Researcher: The target is an NTF2-related export protein from Endopterygota: MSDVAVKNVDSACETAEEFTRVFYKQVDNSRHLTSKLYLDTGLLVWNGNGISGNDKIQKFLMDLPASNHTLKSLDAQPISDVLVANKLTYLIQACGDVTYQNEETKKPFQQTFLIVAVDGKWKIASDCFRLQVPYGN

The starting minibinder is: RVFRSLDDKPDDKFLSPFFTYERDEDSPPDDPKVKVIIRNSKGEIVAEIIVPEDSYVNFLVVGDIVFVFVLSRRGLVVYTIRLN

Backbone model:
Amino acid sequence: MSDVAVKNVDSACETAEEFTRVFYKQVDNSRHLTSKLYLDTGLLVWNGNGISGNDKIQKFLMDLPASNHTLKSLDAQPISDVLVANKLTYLIQACGDVTYQNEETKKPFQQTFLIVAVDGKWKIASDCFRLQVPYGN
Amino acid sequence: RVFRSLDDKPDDKFLSPFFTYERDEDSPPDDPKVKVIIRNSKGEIVAEIIVPEDSYVNFLVVGDIVFVFVLSRRGLVVYTIRLN
């Protein structure tokens, strides 16, 4: 499953559950498919590393260490079309833990997506991933 | 590959906004706060916000606007900041 289709009757919560399931499955297991999840003009900011363009984002993700993401919470809401003209748009906020290279140490993360419906599929317009550690550690 | 800390200061070669953090020295001990300094890709300060120390902070760039999401025990606060 390389993309997430827009359904006739849709809710932000159902879409977010399906989209993040596909997204993290691809990031953890099938990174060569991730470019299809982003708009050509998509933006990823990964721990302060800004990458623009779906193919460049895929290359960046493929260079990261192997990962295993586990979601703990997920919020989603429709967004006014003021940000992306005339396109159905959802804001998704995902939180959870990630481990790298089969290490046991879990790192908390937060990831925020802005997804837009284009040609019957959900695509990421903007994405921000941050590893979260308490201040002072 | 070595991961960087959440003290998100990328190398000068990255073209994204980023945060730096300072302890808010005026905050009371039972409600410690952190100053989150939002910088553009050139490292220039575009905003400063004060958040609870245990907040989760993330952002989303749309055009020249940064939305900063601050999640704490009190809920979610969203800041809108122009980068240019």

Modeller: Every structure here is computed, and every gain, loss or neutral effect is an estimate rather than a measurement.

Researcher: The first step substitutes Phe3His, Phe59Tyr and Leu60Lys in the binder. What do the old residues touch?

Modeller: That is unknown, because the starting binder has no reliable placement on the target. The variant ranks worse and is also unplaced, so contacts cannot explain the drop.

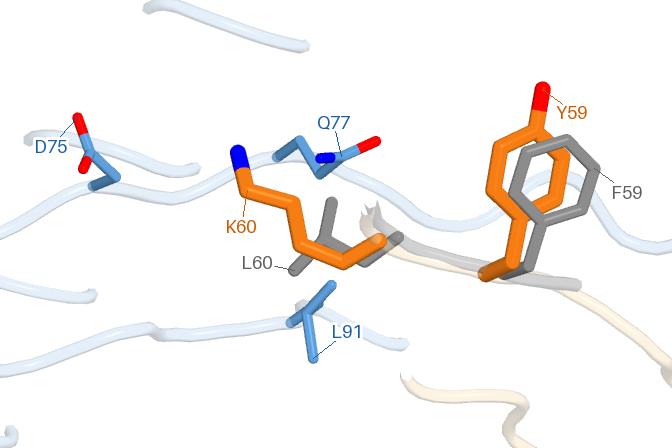
Leu60Lys and Phe59Tyr are overlaid near target Asp75, Gln77 and Leu91, with old side chains gray, new ones orange and target residues blue. The close-ups each come from a single predicted structure, whose polar contacts are dashed; only those that persist from model to model count as bonds in the text.

Researcher: What about Arg1Phe and Asp8Trp in the loop, with Leu60Phe on strand 4?

Modeller: This is inferior by the score. The added aromatics produce no credible docking.

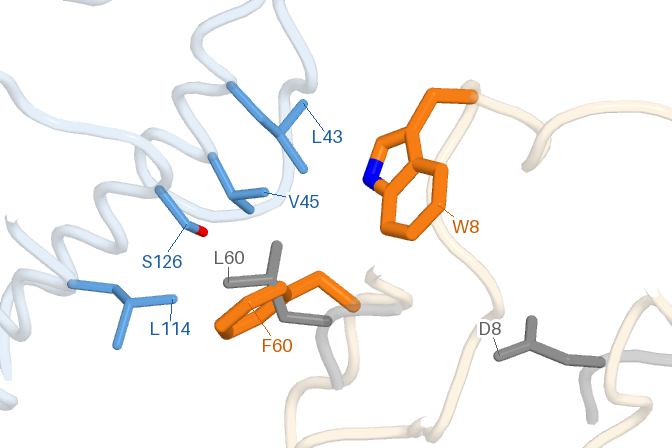
Leu60Phe and Asp8Trp are overlaid near target Leu43, Val45, Leu114 and Ser126.

Researcher: And the loop substitutions Phe3Met and Glu53Arg?

Modeller: The ranking hardly moves, and the placement stays uncertain.

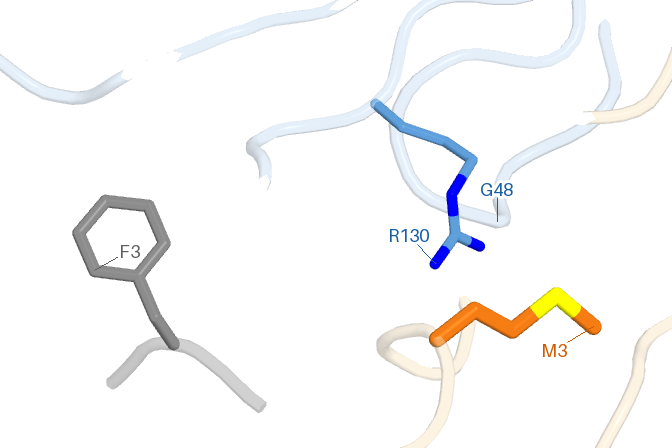
Phe3Met is overlaid near target Gly48 and Arg130.

Researcher: Next come Asp8Ser and Phe14Tyr in the loop, with Tyr21Arg on strand 1.

Modeller: Computed binding goes down, with no trustworthy interface to say why.

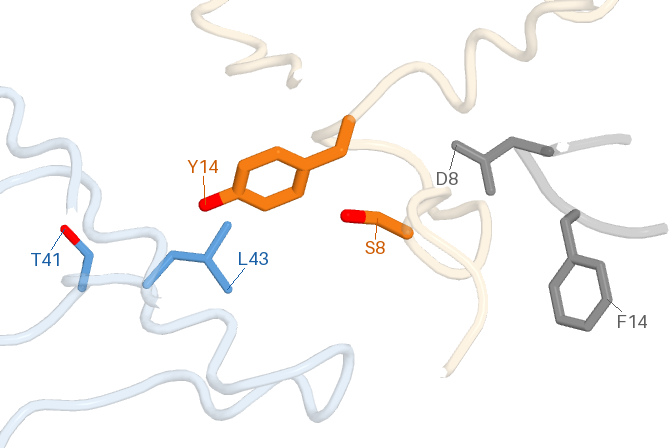
Phe14Tyr and Asp8Ser are overlaid near target Thr41 and Leu43.

Researcher: How about Asp8Tyr with Leu76Asn, on strand 6?

Modeller: It ranks about level, still without a settled position. The starting binder remains the parent sequence.

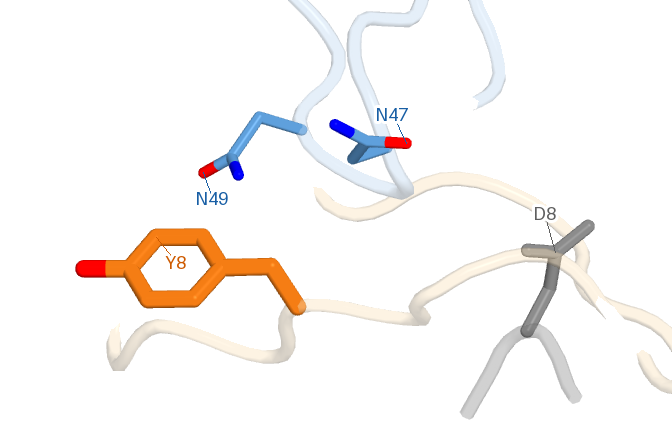
Asp8Tyr is overlaid near target Asn47 and Asn49.

Researcher: What of Phe3Trp, with Tyr56Gln and Val62His on strand 4?

Modeller: This ranks better and becomes the parent sequence. A credible pose appears: Trp3 rests against target Val133 and Pro134, Gln56 hydrogen-bonds to target Gln110, and His62 meets target Leu114. Nonpolar contact plus an amide pairing may anchor the binder, though no substitution can be credited alone.

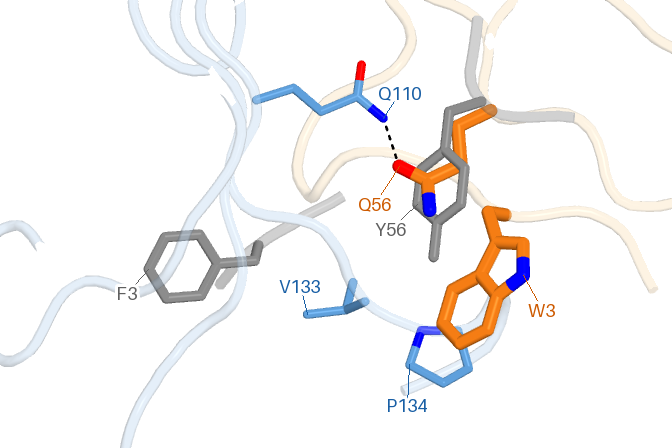
Phe3Trp and Tyr56Gln are overlaid near target Gln110, Val133 and Pro134.

Researcher: Now Phe69Met and Leu76Tyr. Phe69, on strand 5, lies against target Leu91, Gln93 and Thr112, and Leu76 against target Asp75 and Gln93.

Modeller: The score is essentially unchanged, so neither is kept. Both positions lose target Gln93, while binder Asn58 gains a hydrogen bond to target Gln110. Gains and losses may cancel.

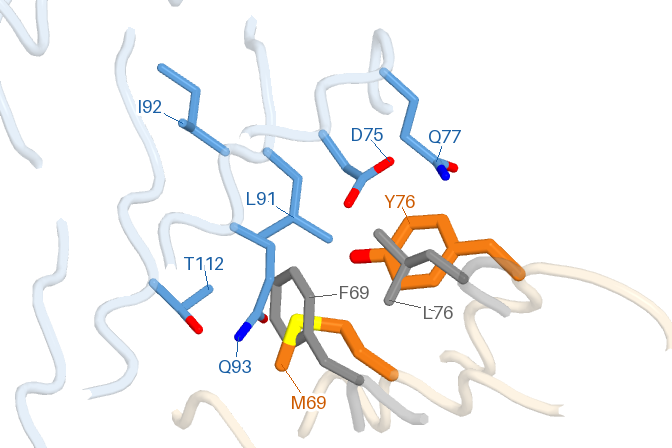
Phe69Met and Leu76Tyr are shown with target Asp75, Gln77, Leu91, Gln93 and Thr112.

Researcher: Then Gln56Asn, Val78Asn and Thr80Ile? Gln56 bonds to target Gln110. On strand 6, Val78 grazes target Gln77 and Leu91, and Thr80 grazes target Leu83.

Modeller: The variant ranks far worse and has no dependable pose. The shorter Asn56 may not reach its partner, and Asn78 may suit a nonpolar neighbour poorly.

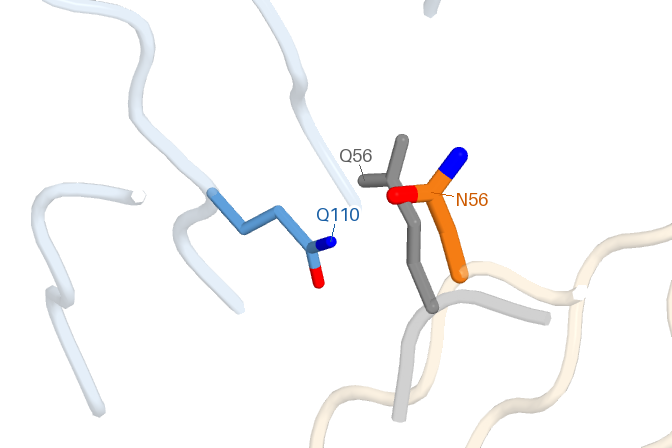
Gln56Asn is laid onto the earlier pose beside target Gln110.

Researcher: What about Ser16His, Phe69Val and Leu76Tyr? The loop's Ser16 has no consistent partner, while Phe69 and Leu76 flank target Gln93 as before.

Modeller: Computed binding goes up sharply, and all three enter the parent sequence. Tyr76 hydrogen-bonds to target Asp75 and Gln77, Val69 only brushes its neighbours, and His16 has no lasting contact. Binder Val57 gains a backbone hydrogen bond to target Arg130, and Asn58 bonds to target Gln110 and Thr112. Tyrosine brought no gain alongside Met69, so context matters; perhaps the smaller valine lets the surfaces settle closer.

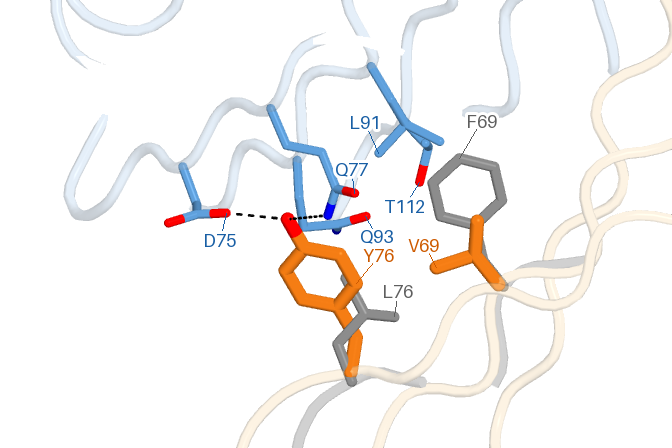
Leu76Tyr and Phe69Val are overlaid near target Asp75, Gln77, Leu91, Gln93 and Thr112.

Researcher: Consider Trp3Phe, Gln56Leu and His62Val. Trp3 covers target Gln132, Val133 and Pro134, Gln56 bonds to target Gln110 and Gln132, and His62 contacts target Leu114 and Ala125.

Modeller: These are predicted to destabilize the complex greatly. The binder shifts, Phe3 keeps only target Val133, and Leu56 and Val62 make glancing contact. Leucine's side chain cannot hydrogen-bond, and the other two are smaller, so each may contribute.

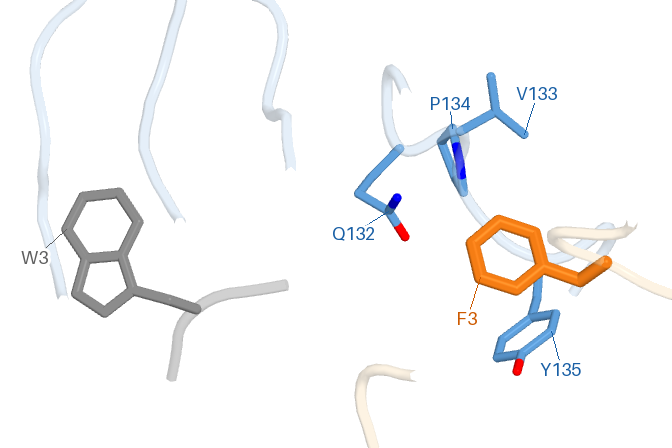
Trp3Phe is overlaid near target Gln132, Val133, Pro134 and Tyr135.

Researcher: And Arg4Met, Asp7Gly and Leu60Phe? Arg4 pairs backbones with target Val133. Asp7 touches target Asn47, bonds to the Gly48 backbone and forms a salt bridge with Arg130. Leu60 sits against target Thr112, Phe113 and Ser126.

Modeller: The ranking falls steeply, and the docking becomes unreliable. Glycine cannot make the salt bridge, and phenylalanine may fit the Leu60 site badly.

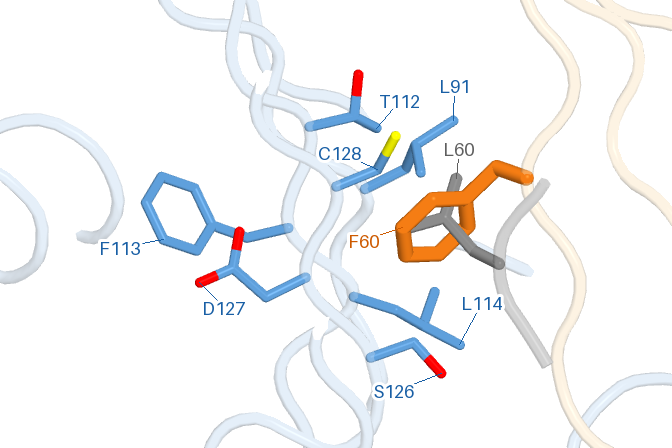
Leu60Phe is shown with target Thr112, Phe113, Leu114 and Ser126.

Researcher: What happens with Arg4Lys, Asp11Tyr and Leu71Gln? Arg4 has that backbone bond, Asp11 skims target Gly48, and Leu71, on strand 5, leans on target Gln93 and Gln110.

Modeller: It is far inferior by the score. Gln71 hydrogen-bonds to both glutamines and Tyr11 still skims target Gly48, but Lys4 and binder Leu6 lose target Val133. The new bonds may not repay a loosened loop, especially as polar groups must give up water to form them.

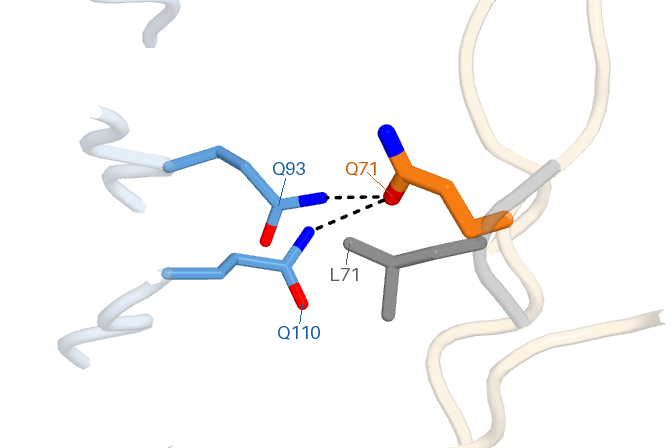
Leu71Gln is shown with target Gln93 and Gln110.

Researcher: Next, Phe14Met, Leu60Tyr and Phe67Val. Phe14 brushes target Gly50, Leu60 occupies its site by target Phe113, and Phe67, on strand 5, covers target Ile79 and Leu114.

Modeller: Computed binding drops heavily, leaving no convincing pose. Valine probably covers that hydrophobic patch less well, and tyrosine may crowd position 60.

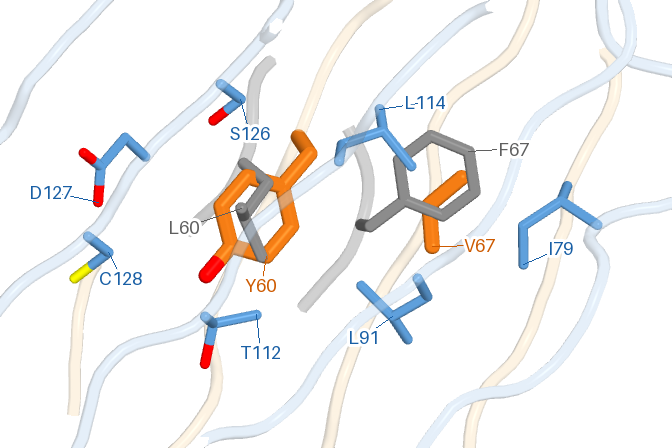
Leu60Tyr and Phe67Val are shown with target Ile79, Leu91, Thr112, Leu114 and Ser126.

Researcher: How do Leu6Val, Pro10Glu and Ile65Thr fare? Leu6 pairs backbones with target Leu131 and contacts it and Val133. Pro10 grazes target Gly48 and Arg130, and Ile65 grazes target Leu83.

Modeller: They rank much worse. None holds a stable contact, the binder moves, and positions 56 to 58 lose hydrogen bonds to target Gln110 and Arg130. Shortening Leu6 or removing a rigid proline may unsettle the loop.

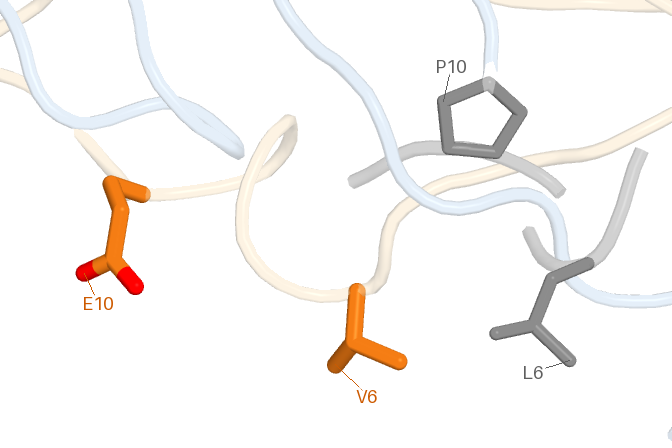
Leu6Val and Pro10Glu are overlaid, with no target residue near enough to draw.

Researcher: What about Phe59Lys with Leu60Asp? Phe59 only just reaches target Cys128, beside Leu60's site.

Modeller: The pair is predicted to destabilize the complex severely, and the placement becomes doubtful. Burying aspartate near target Phe113 and Asp127 is probably costly, though the lysine may also matter.

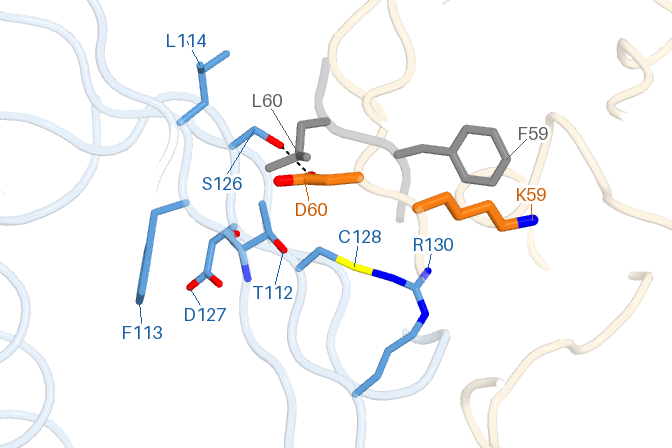
Leu60Asp and Phe59Lys are shown with target Thr112, Phe113, Asp127, Cys128 and Arg130.

Researcher: And Arg4Ala, Asp7Thr and Phe14Leu? The old residues supply the backbone bond to target Val133, the salt bridge to target Arg130 and a light touch on target Gly50.

Modeller: This is much inferior by the score. The pose moves, Ala4 merely grazes target Arg130, Thr7 grazes target Gly48, and Leu14 has no regular partner. Losing the salt bridge and backbone pairing plausibly frees the loop.

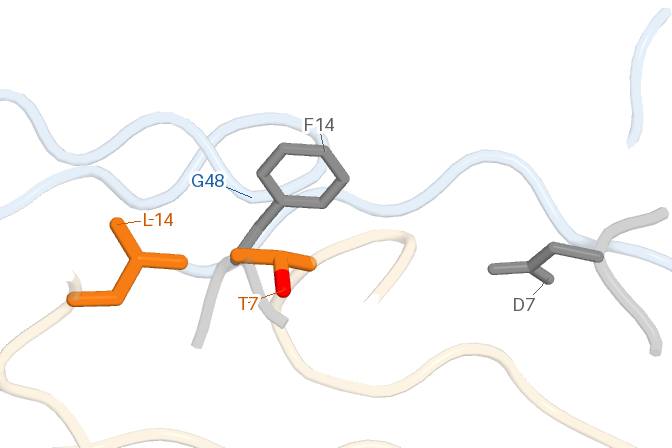
Asp7Thr and Phe14Leu are overlaid near target Gly48.

Researcher: What of Leu15Asn and Phe59Leu? The loop's Leu15 contacts target Leu43, and Phe59 skims target Cys128.

Modeller: The variant ranks better, and both are kept. Asn15 has no persistent contact and Leu59 still skims target Cys128, but the pose shifts. Binder Phe14 and His16 reach target Val45, and Leu60 gains target Leu114, while Leu6 loses target Val133 and His62 loses target Leu114. Any benefit seems indirect, perhaps from the loop reseating.

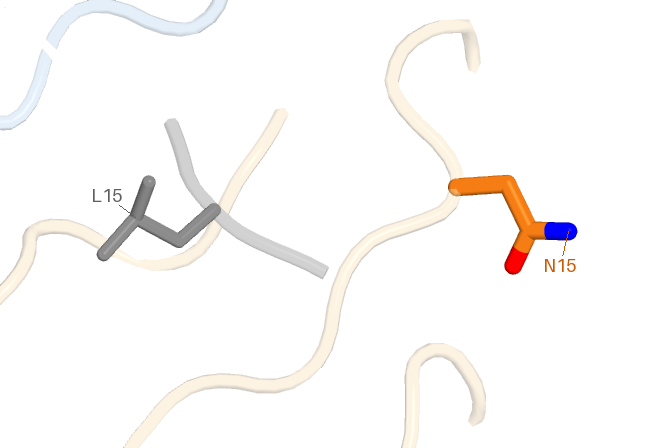
Leu15Asn is overlaid, with no target residue near enough to draw.

Researcher: Which design is best overall?

Modeller: That one, which ranks far better than the start and has a confidently predicted interface. It carries Phe3Trp, Leu15Asn, Ser16His, Tyr56Gln, Phe59Leu, Val62His, Phe69Val and Leu76Tyr: RVWRSLDDKPDDKFNHPFFTYERDEDSPPDDPKVKVIIRNSKGEIVAEIIVPEDSQVNLLVHGDIVFVVVLSRRGYVVYTIRLN

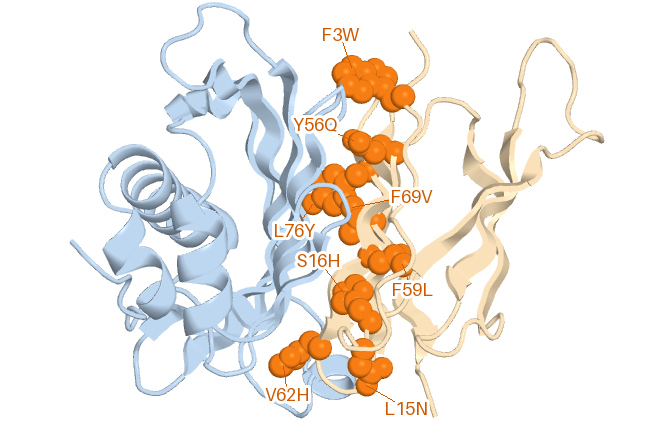
The final complex shows the target in pale blue and the binder in pale orange, with substituted side chains as orange spheres.

Researcher: What does this target want from a binder?

Modeller: The predictions favor a mixed polar and hydrophobic surface laid against the target's strands. On binder strand 4, the amides of Gln56 and Asn58 bond to target Gln110, with Asn58 also reaching Thr112. The backbones of Val57 and Val61 bond to target Arg130 and Ser126. Position 60 favors leucine, nestled among target Thr112, Phe113, Leu114, Ser126 and Asp127, while His62 meets target Val116 and Ala125.

Around this, they favor nonpolar side chains: Phe67 on target Ile79 and Leu114, Leu71 on target Gln93 and Gln110, and Val78 on target Leu91. Tyr76, accompanied by a small Val69, bonds to target Asp75 and Gln77. In the loop, acidic Asp7 pairs with target Arg130, and the rings of Phe14 and His16 cover the patch around target Val45.

The predictions disfavor charged or aromatic residues at binder position 60, a shorter or nonpolar residue at 56, shrinking Phe67, and disturbing Arg4, Leu6 or Asp7. Every step combines substitutions, so these single-position preferences remain inferences.